# Tuning a minibinder against a MoaD/ThiS family protein

The target is a MoaD/ThiS family protein from Chitinophagaceae: MTDTLTIRCFGQLTELLGGDKLVMPIVSDSDELLRSLINKYPFLLTTKFIVSIDRKVIRTKTQLTSESEIAIMPPFSGG

The starting binder is: SLNYDYKNLTPESAKKAREYVVEELKKIEDKDELIDLAAEEIVKIYEGAGVPLDYDEEGIAKFLRNDAEDKDDAIVLFDFGIQYLEMILEEMEN

In silico complex, binder last:
């Protein structure tokens, strides 16, 4: 099975991540998503960015499916 | 520009402002016009909330223009930017 997630990248994250889309293996929730992202791209530990799922900026652990719309972007403030 | 009162924003009133502006942006056919309005409103909303921006209006418009493939992308980026402000305001209330 080859289920994947596509993550839309915006702003300076596109340059740092090498594109406006990332493809990665599916994970079950946003905590696992963040862990996988930081593991692959350690600079994210020191970079402010916002995560949204299905057009809602997340604050708490959020479940994911292969249909989830995921985006990351730098915030306009705080950095 | 939109005629909306962004004075003394709370998390709740910032959310209402965001929803209002999103609906107005959807009415705009031209992507570049939509982006220019979105950038202007981001600045006004952050100023109304008393939260400093790292970018001026021109910088925000450039961000949106460079990254939005279409109108929906630009609206989504606006929406994210104000949702983040709502989180900041909630933190300030506590």
């Amino acid at each position: 099975m080859t289920d994947t997630l596509t993550i839309r990248c915006f702003g300076q994250l596109t340059e740092l991540l090498g594109g406006d889309k990332l493809v990665m293996p599916i994970v079950s929730d946003s905590d696992e998503l963040l862990r996988s992202l930081i593991n692959k791209y350690p600079f994210l530990l020191t970079t402010k960015f916002i995560v949204s799922i299905d057009r809602k900026v997340i604050r708490t652990k959020t479940q994911l499916t292969s249909e989830s719309e995921i985006a990351i972007m730098p915030p306009f403030s705080g950095g | 520009s939109l005629n909306y009162d962004y004075k003394n924003l709370t998390p709740e009133s910032a959310k209402k402002a965001r929803e209002y502006v999103v609906e107005e942006l959807k009415k705009i056919e031209d992507k570049d016009e939509l982006i220019d309005l979105a950038a202007e409103e981001i600045v006004k909303i952050y100023e109304g909330a008393g939260v400093p921006l790292d970018y001026d209006e021109e910088g925000i418009a450039k961000f949106l223009r460079n990254d939005a493939e279409d109108k929906d992308d630009a609206i989504v980026l606006f929406d994210f930017g104000i949702q983040y402000l709502e989180m900041i305001l909630e933190e300030m209330e506590n």

Every structure and binding effect here comes from computation rather than measurement.

1. Could L53A with Q83N boost the binder's hold on the target? The binder's Leu53 rests against the target's Phe76, while its Gln83 touches target Val57 and hydrogen-bonds to the backbone of Arg55 and Val57. No, binding is predicted to fall, and the starting design remains the incumbent. The mutant cannot be placed on the target with confidence, so its contacts are unknown. Both replacements shorten a side chain, and either might leave its partners out of reach.

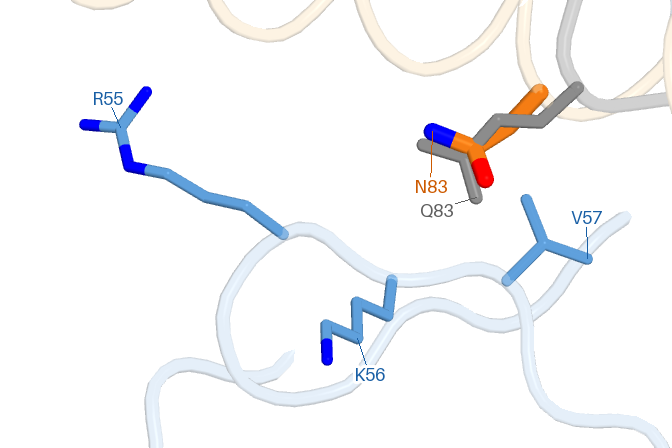
Q83N beside target Arg55, Lys56 and Val57, with the old side chain in gray, the new one in orange and target residues in blue. In every panel, a dashed line is a polar contact in that particular model; some don't hold up in repeat predictions, and the text doesn't count them.

2. Would F80L count as an affinity-maturing change? Phe80, on the binder's fourth helix, lies against the target's Ser52, Arg55, Val57, Ala71 and Met73. Yes, predicted affinity rises sharply, and this mutant becomes the incumbent. Leu80 keeps Ser52, Arg55 and Met73 but lets go of the other two. The shorter contact list does not explain the gain; perhaps leucine supplies a hydrophobic surface that fits more easily than a rigid ring.

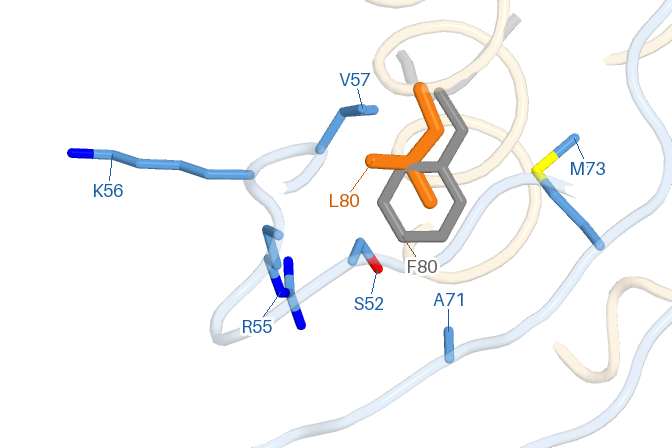
F80L among target Ser52, Arg55, Val57, Ala71 and Met73.

3. True or false: Y46H with L80A strengthens binding. Tyr46, on the binder's second helix, touches target Phe76, and Leu80 meets target Ser52, Arg55 and Met73. False; modelled binding gets much weaker. His46 still reaches Phe76, but Ala80 retains only Met73, and the binder's Ile60, Phe63 and Met87 each lose a hydrophobic contact. Alanine may be too small for a spot that leucine fills well, though the more polar histidine could share the blame.

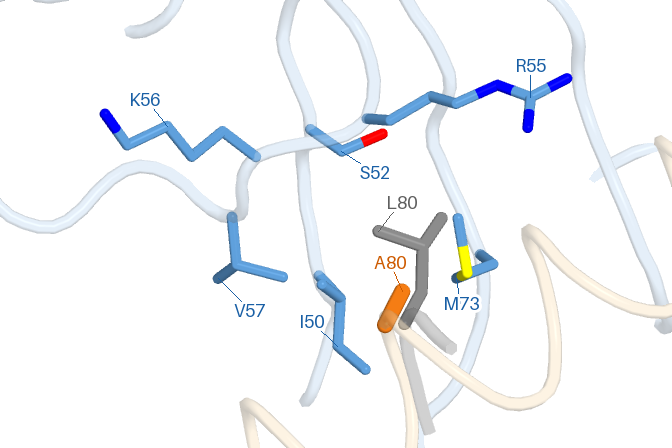
L80A with target Ser52, Arg55, Val57 and Met73.

4. What do D67N and Y84D do to the strength of the complex? Asp67, on the binder's third helix, touches target Phe10 and hydrogen-bonds to the backbone of Gly11. Tyr84, on the fourth, lies against target Ile50 and Pro75. They are predicted to strengthen it, and both enter the incumbent. Asn67 preserves the aspartate's contacts, Asp84 keeps only Ile50, and the binder's Ile60 slips off target Phe76. Shedding a charge beside Phe10 or bulk beside Pro75 might help, but the pair cannot be separated here.

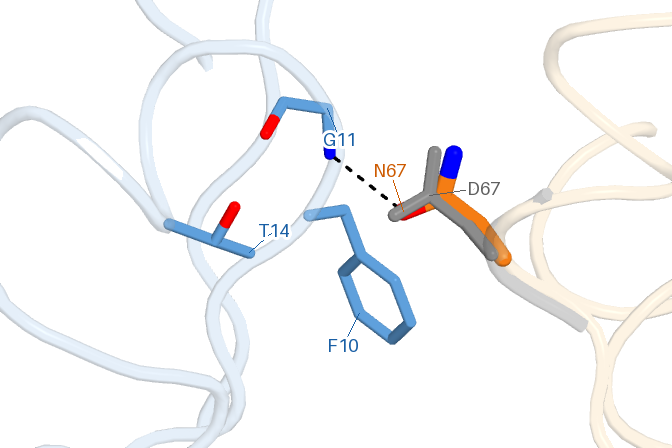
D67N next to target Phe10, Gly11 and Thr14.

5. Is D54L with F63L a favourable change? The binder's loop residue Asp54 pairs backbones with target Phe76, touches Phe76 and Ser77, and hydrogen-bonds to the backbone of Gly78. Phe63, on the third helix, contacts target Gly11, Met73, Pro74 and Phe76. No, the prediction is strongly unfavourable. Leu54 keeps the backbone pairing and lies along target residues 76 to 78, while the binder's Pro52 moves its hydrogen bond from Ser77 to Gly78. Leu63 holds on to Phe76 alone, making the missing ring the likelier culprit.

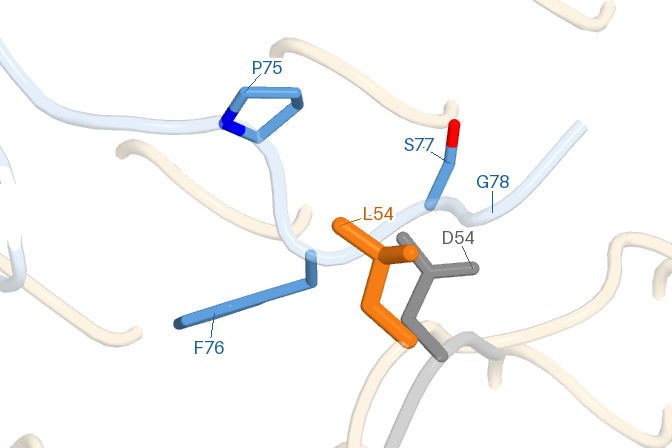
D54L alongside target Pro75, Phe76, Ser77 and Gly78.

6. Does D54E with E69R undermine what the incumbent does well? Asp54 runs along the target's Phe76, Ser77 and Gly78, and Glu69, in another binder loop, only grazes target Arg8. No, predicted binding keeps pace, and the incumbent stays. Glu54 maintains the backbone pairing with Phe76 and touches Gly78. Arg69 brings positive charge near target Arg8 and Lys21, and the binder's Glu86 loses a salt bridge to target Arg59. These look like liabilities, but they may be softened by solvent or offset by small gains, such as the binder's Phe63 reaching target Phe10.

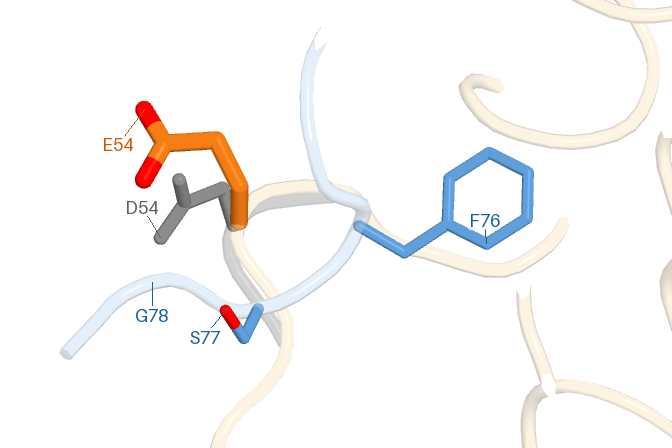
D54E beside target Phe76, Ser77 and Gly78.

7. Could V76I tighten binding? The binder's Val76, on the fourth helix, leans on the target's Arg55. No, binding is expected to stay level, so valine remains. Ile76 touches the same arginine and nothing more. Both side chains are branched and hydrophobic, and the extra carbon apparently finds little to do.

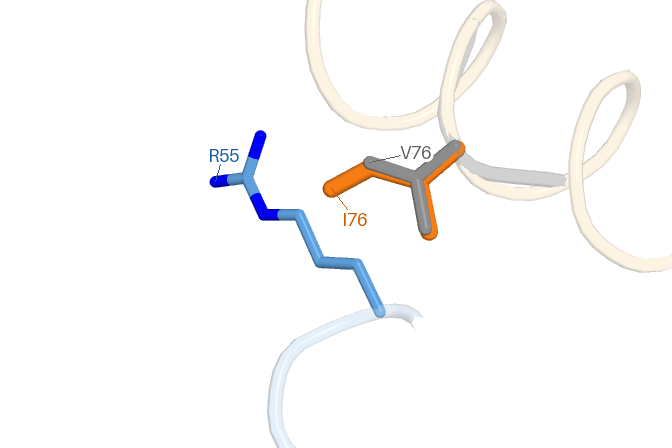
V76I against target Arg55.

8. Would F63H mature the binder's affinity? Phe63 sits among the target's Gly11, Met73, Pro74 and Phe76. No, it badly erodes predicted affinity. His63 touches only Phe76. The binder's Ile60 regains its contact with that residue, while Glu86 loses its salt bridge to target Arg59. A smaller, polar ring is probably a poor match for this largely nonpolar patch.

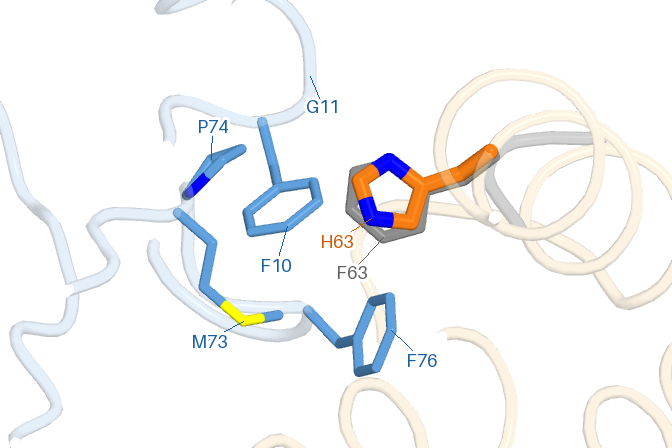
F63H among target Phe10, Gly11, Met73, Pro74 and Phe76.

9. True or false: F63Y improves binding. The replacement adds a hydroxyl to the binder ring that contacts target Gly11, Met73, Pro74 and Phe76. False; computed binding is far weaker. Tyr63 keeps all of these neighbours, so the contacts do not account for the loss. The hydroxyl may crowd the site, or give up its water without finding a hydrogen-bond partner.

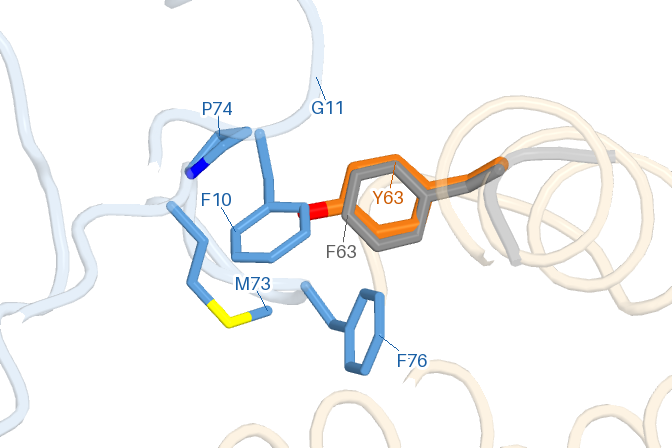
F63Y with target Phe10, Gly11, Met73, Pro74 and Phe76.

10. How do D54G and D73E affect the complex? Asp54 pairs backbones with target Phe76 and also engages Ser77 and Gly78. Asp73, on the binder's fourth helix, forms a salt bridge with target Arg8. The model has them strengthening it, and both join the incumbent. Gly54 keeps just the backbone pairing, and the binder's Pro52 bonds to Gly78 in place of Ser77. Glu73 holds the salt bridge and also reaches target Phe10, while Arg8 gains a backbone hydrogen bond from the binder's Asn67 and a salt bridge from its Glu69. Glutamate's longer reach may help organise this cluster, though glycine's flexibility could also contribute.

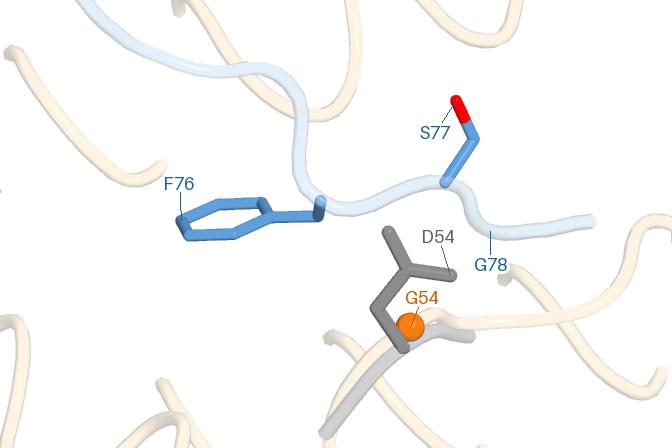
D54G next to target Phe76, Ser77 and Gly78.

11. Could you say whether E90W is a favourable change? Glu90, near the end of the binder's fourth helix, makes a salt bridge with target Arg59. It is neutral in the prediction, and glutamate stays. Trp90 hardly brushes the arginine. Since losing the charge pair costs nothing evident, it is probably a minor contributor, as solvent-exposed salt bridges often are.

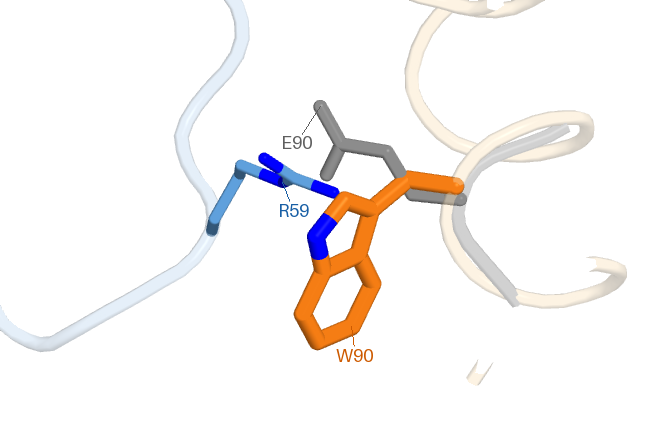
E90W near target Arg59.

12. Does Y55L with E90W undercut the incumbent? The binder's loop residue Tyr55 touches target Phe76, and Glu90 pairs with target Arg59. No, modelled binding holds steady, and neither replacement is kept. Leu55 makes only glancing contact with Phe76, while Trp90 now lies against Arg59. With E90W neutral on its own, Tyr55 appears dispensable, perhaps because several other binder residues surround Phe76.

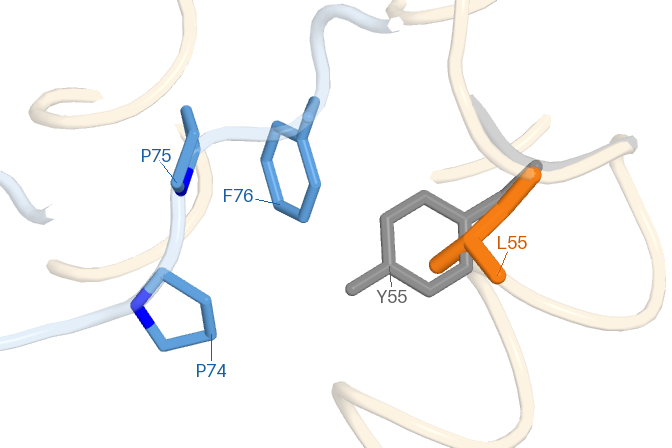
Y55L with target Pro74, Pro75 and Phe76.

13. Could F63L by itself boost binding? In the incumbent, Phe63 still spans target Gly11, Met73, Pro74 and Phe76. No, it is predicted to reduce binding greatly. Leu63 again reaches only Phe76, and the binder's Glu73 loses touch with target Phe10. This replacement alone could therefore account for the fifth mutant's result. Taken with histidine and tyrosine, it suggests that the site needs a ring that is both broad and wholly nonpolar.

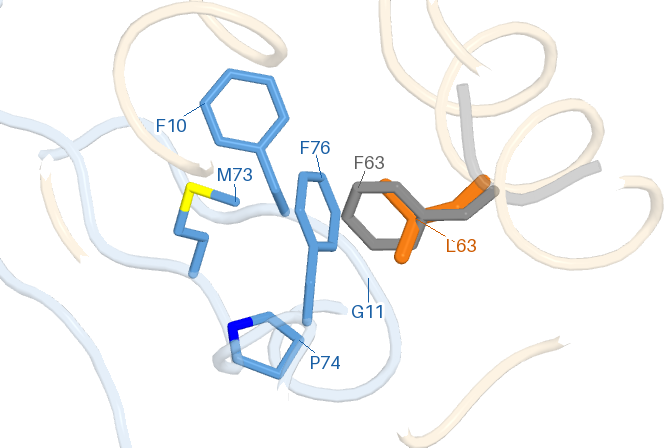
F63L among target Phe10, Gly11, Met73, Pro74 and Phe76.

14. Would D84L be an affinity-maturing replacement? The binder's Asp84 touches only the target's Ile50. No, computed affinity drops steeply. Leu84 contacts both Ile50 and Pro75, a hydrophobic pairing that looks attractive and leaves the drop unexplained. The original tyrosine also reached Pro75 and was replaced in an improved mutant, so bulk here may interfere with how the target's tail settles.

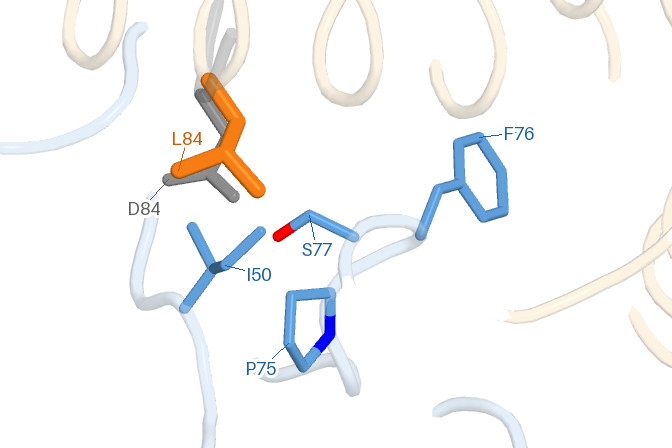
D84L beside target Ile50, Pro75, Phe76 and Ser77.

15. True or false: L77I strengthens the interaction. Leu77, on the binder's fourth helix, rests on target Phe10 and Met73. False; predicted binding is essentially unchanged, and leucine stays. Ile77 keeps both contacts and adds target Phe76, while the binder's Phe63 loses Met73. The two isomers seem to fill this hydrophobic space about equally well.

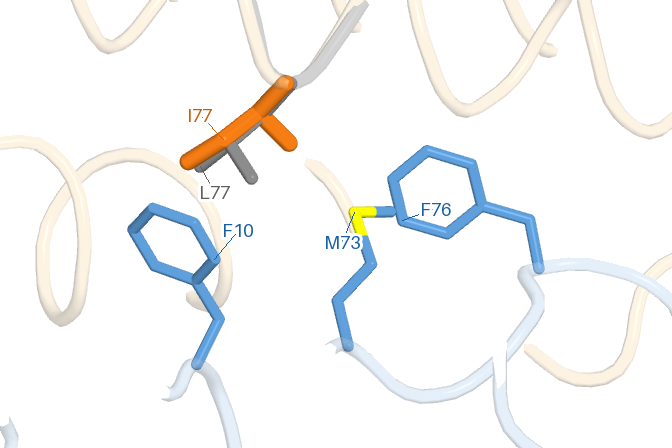
L77I with target Phe10, Met73 and Phe76.

16. What do N67S and D72E do to the strength of the complex? Asn67 touches target Phe10, bonds to Arg8 through its own backbone, and hydrogen-bonds to the backbone of Gly11. Asp72, on the binder's fourth helix, forms a salt bridge with target Arg55. Nothing notable, by the prediction, so the incumbent stands. Ser67 loses only the Gly11 bond, Glu72 keeps the salt bridge while packing against Arg55, and the binder's Phe63 picks up target Phe10. Small losses and gains may be cancelling.

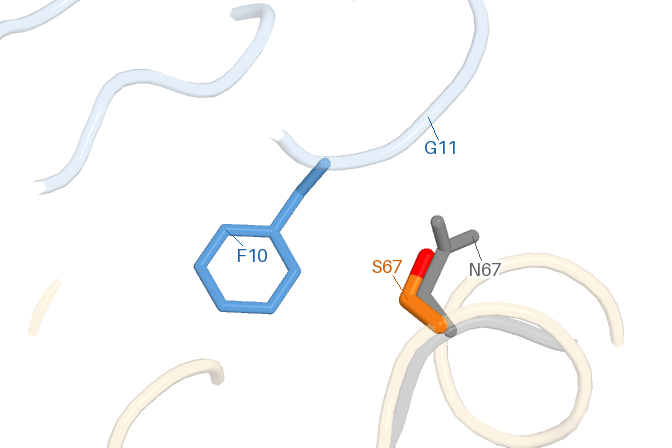
N67S next to target Phe10 and Gly11.

17. Is it favourable to restore two starting residues with G54D and N67D? The binder's Gly54 pairs backbones with target Phe76, and its Asn67 engages target Arg8, Phe10 and Gly11. The modelled effect is neither favourable nor harmful, and the incumbent is retained. Asp54 recovers its contacts with Ser77 and Gly78, and Asp67 keeps the asparagine's partners, but the binder's Glu69 loses its salt bridge to Arg8. This hints that Y84D and D73E drove the earlier paired gains, although neither was tried alone.

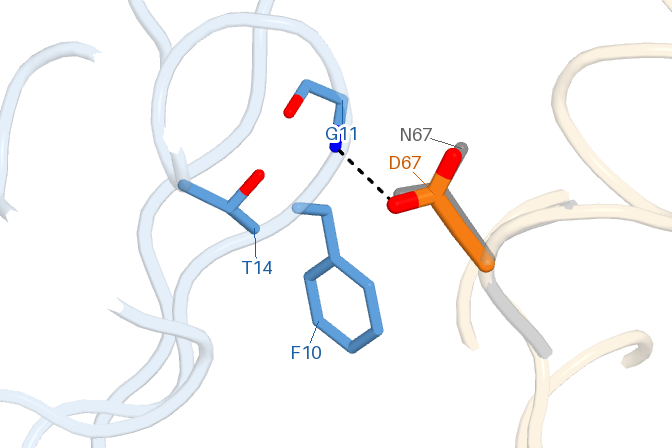
N67D beside target Phe10, Gly11 and Thr14.

The best design overall is the tenth mutant, which carries D54G, N67 in place of D67, D73E, F80L and Y84D. It has a confidently modelled interface and is predicted to bind far better than the start.

Its sequence is: SLNYDYKNLTPESAKKAREYVVEELKKIEDKDELIDLAAEEIVKIYEGAGVPLGYDEEGIAKFLRNNAEDKDEAIVLFDLGIQDLEMILEEMEN

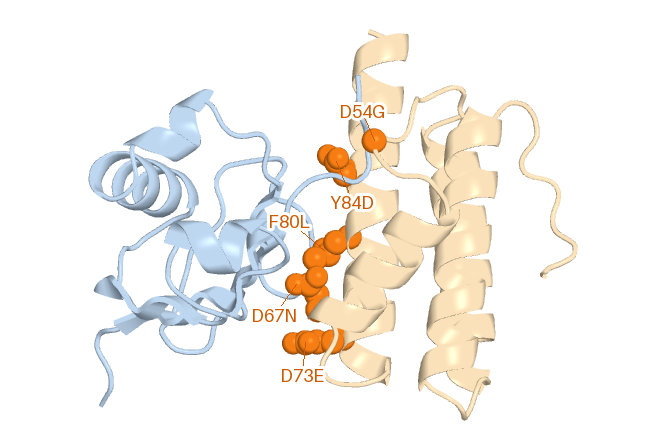
The whole final complex, with the target in pale blue, the binder in pale orange and the side chains that differ from the start as orange spheres.

The predictions favour a binder built around well-fitted hydrophobic contacts. Binder position 63 wants phenylalanine against the target's Gly11, Met73, Pro74 and Phe76. Position 80 favours leucine over phenylalanine against target Ser52, Arg55 and Met73, and position 77 takes leucine or isoleucine against target Phe10 and Met73. The target's Phe76 is surrounded by the binder's Ile42, Tyr46, Leu53, Tyr55 and Ile60, and pairs with the backbone at position 54, where the side chain seems to matter less.

Around that core, the predictions favour acidic binder residues facing the target's arginines, with Glu73 at Arg8 and aspartate or glutamate at position 72 for Arg55. A small polar residue suits position 67, and aspartate suits position 84. Positions 55, 76 and 90 tolerate the replacements tried, without predicted gain.

The changes to avoid, on these predictions, are leucine, histidine or tyrosine at 63 and leucine at 84. Shortening Leu53 and Gln83 together is also disfavoured, as is combining histidine at 46 with alanine at 80.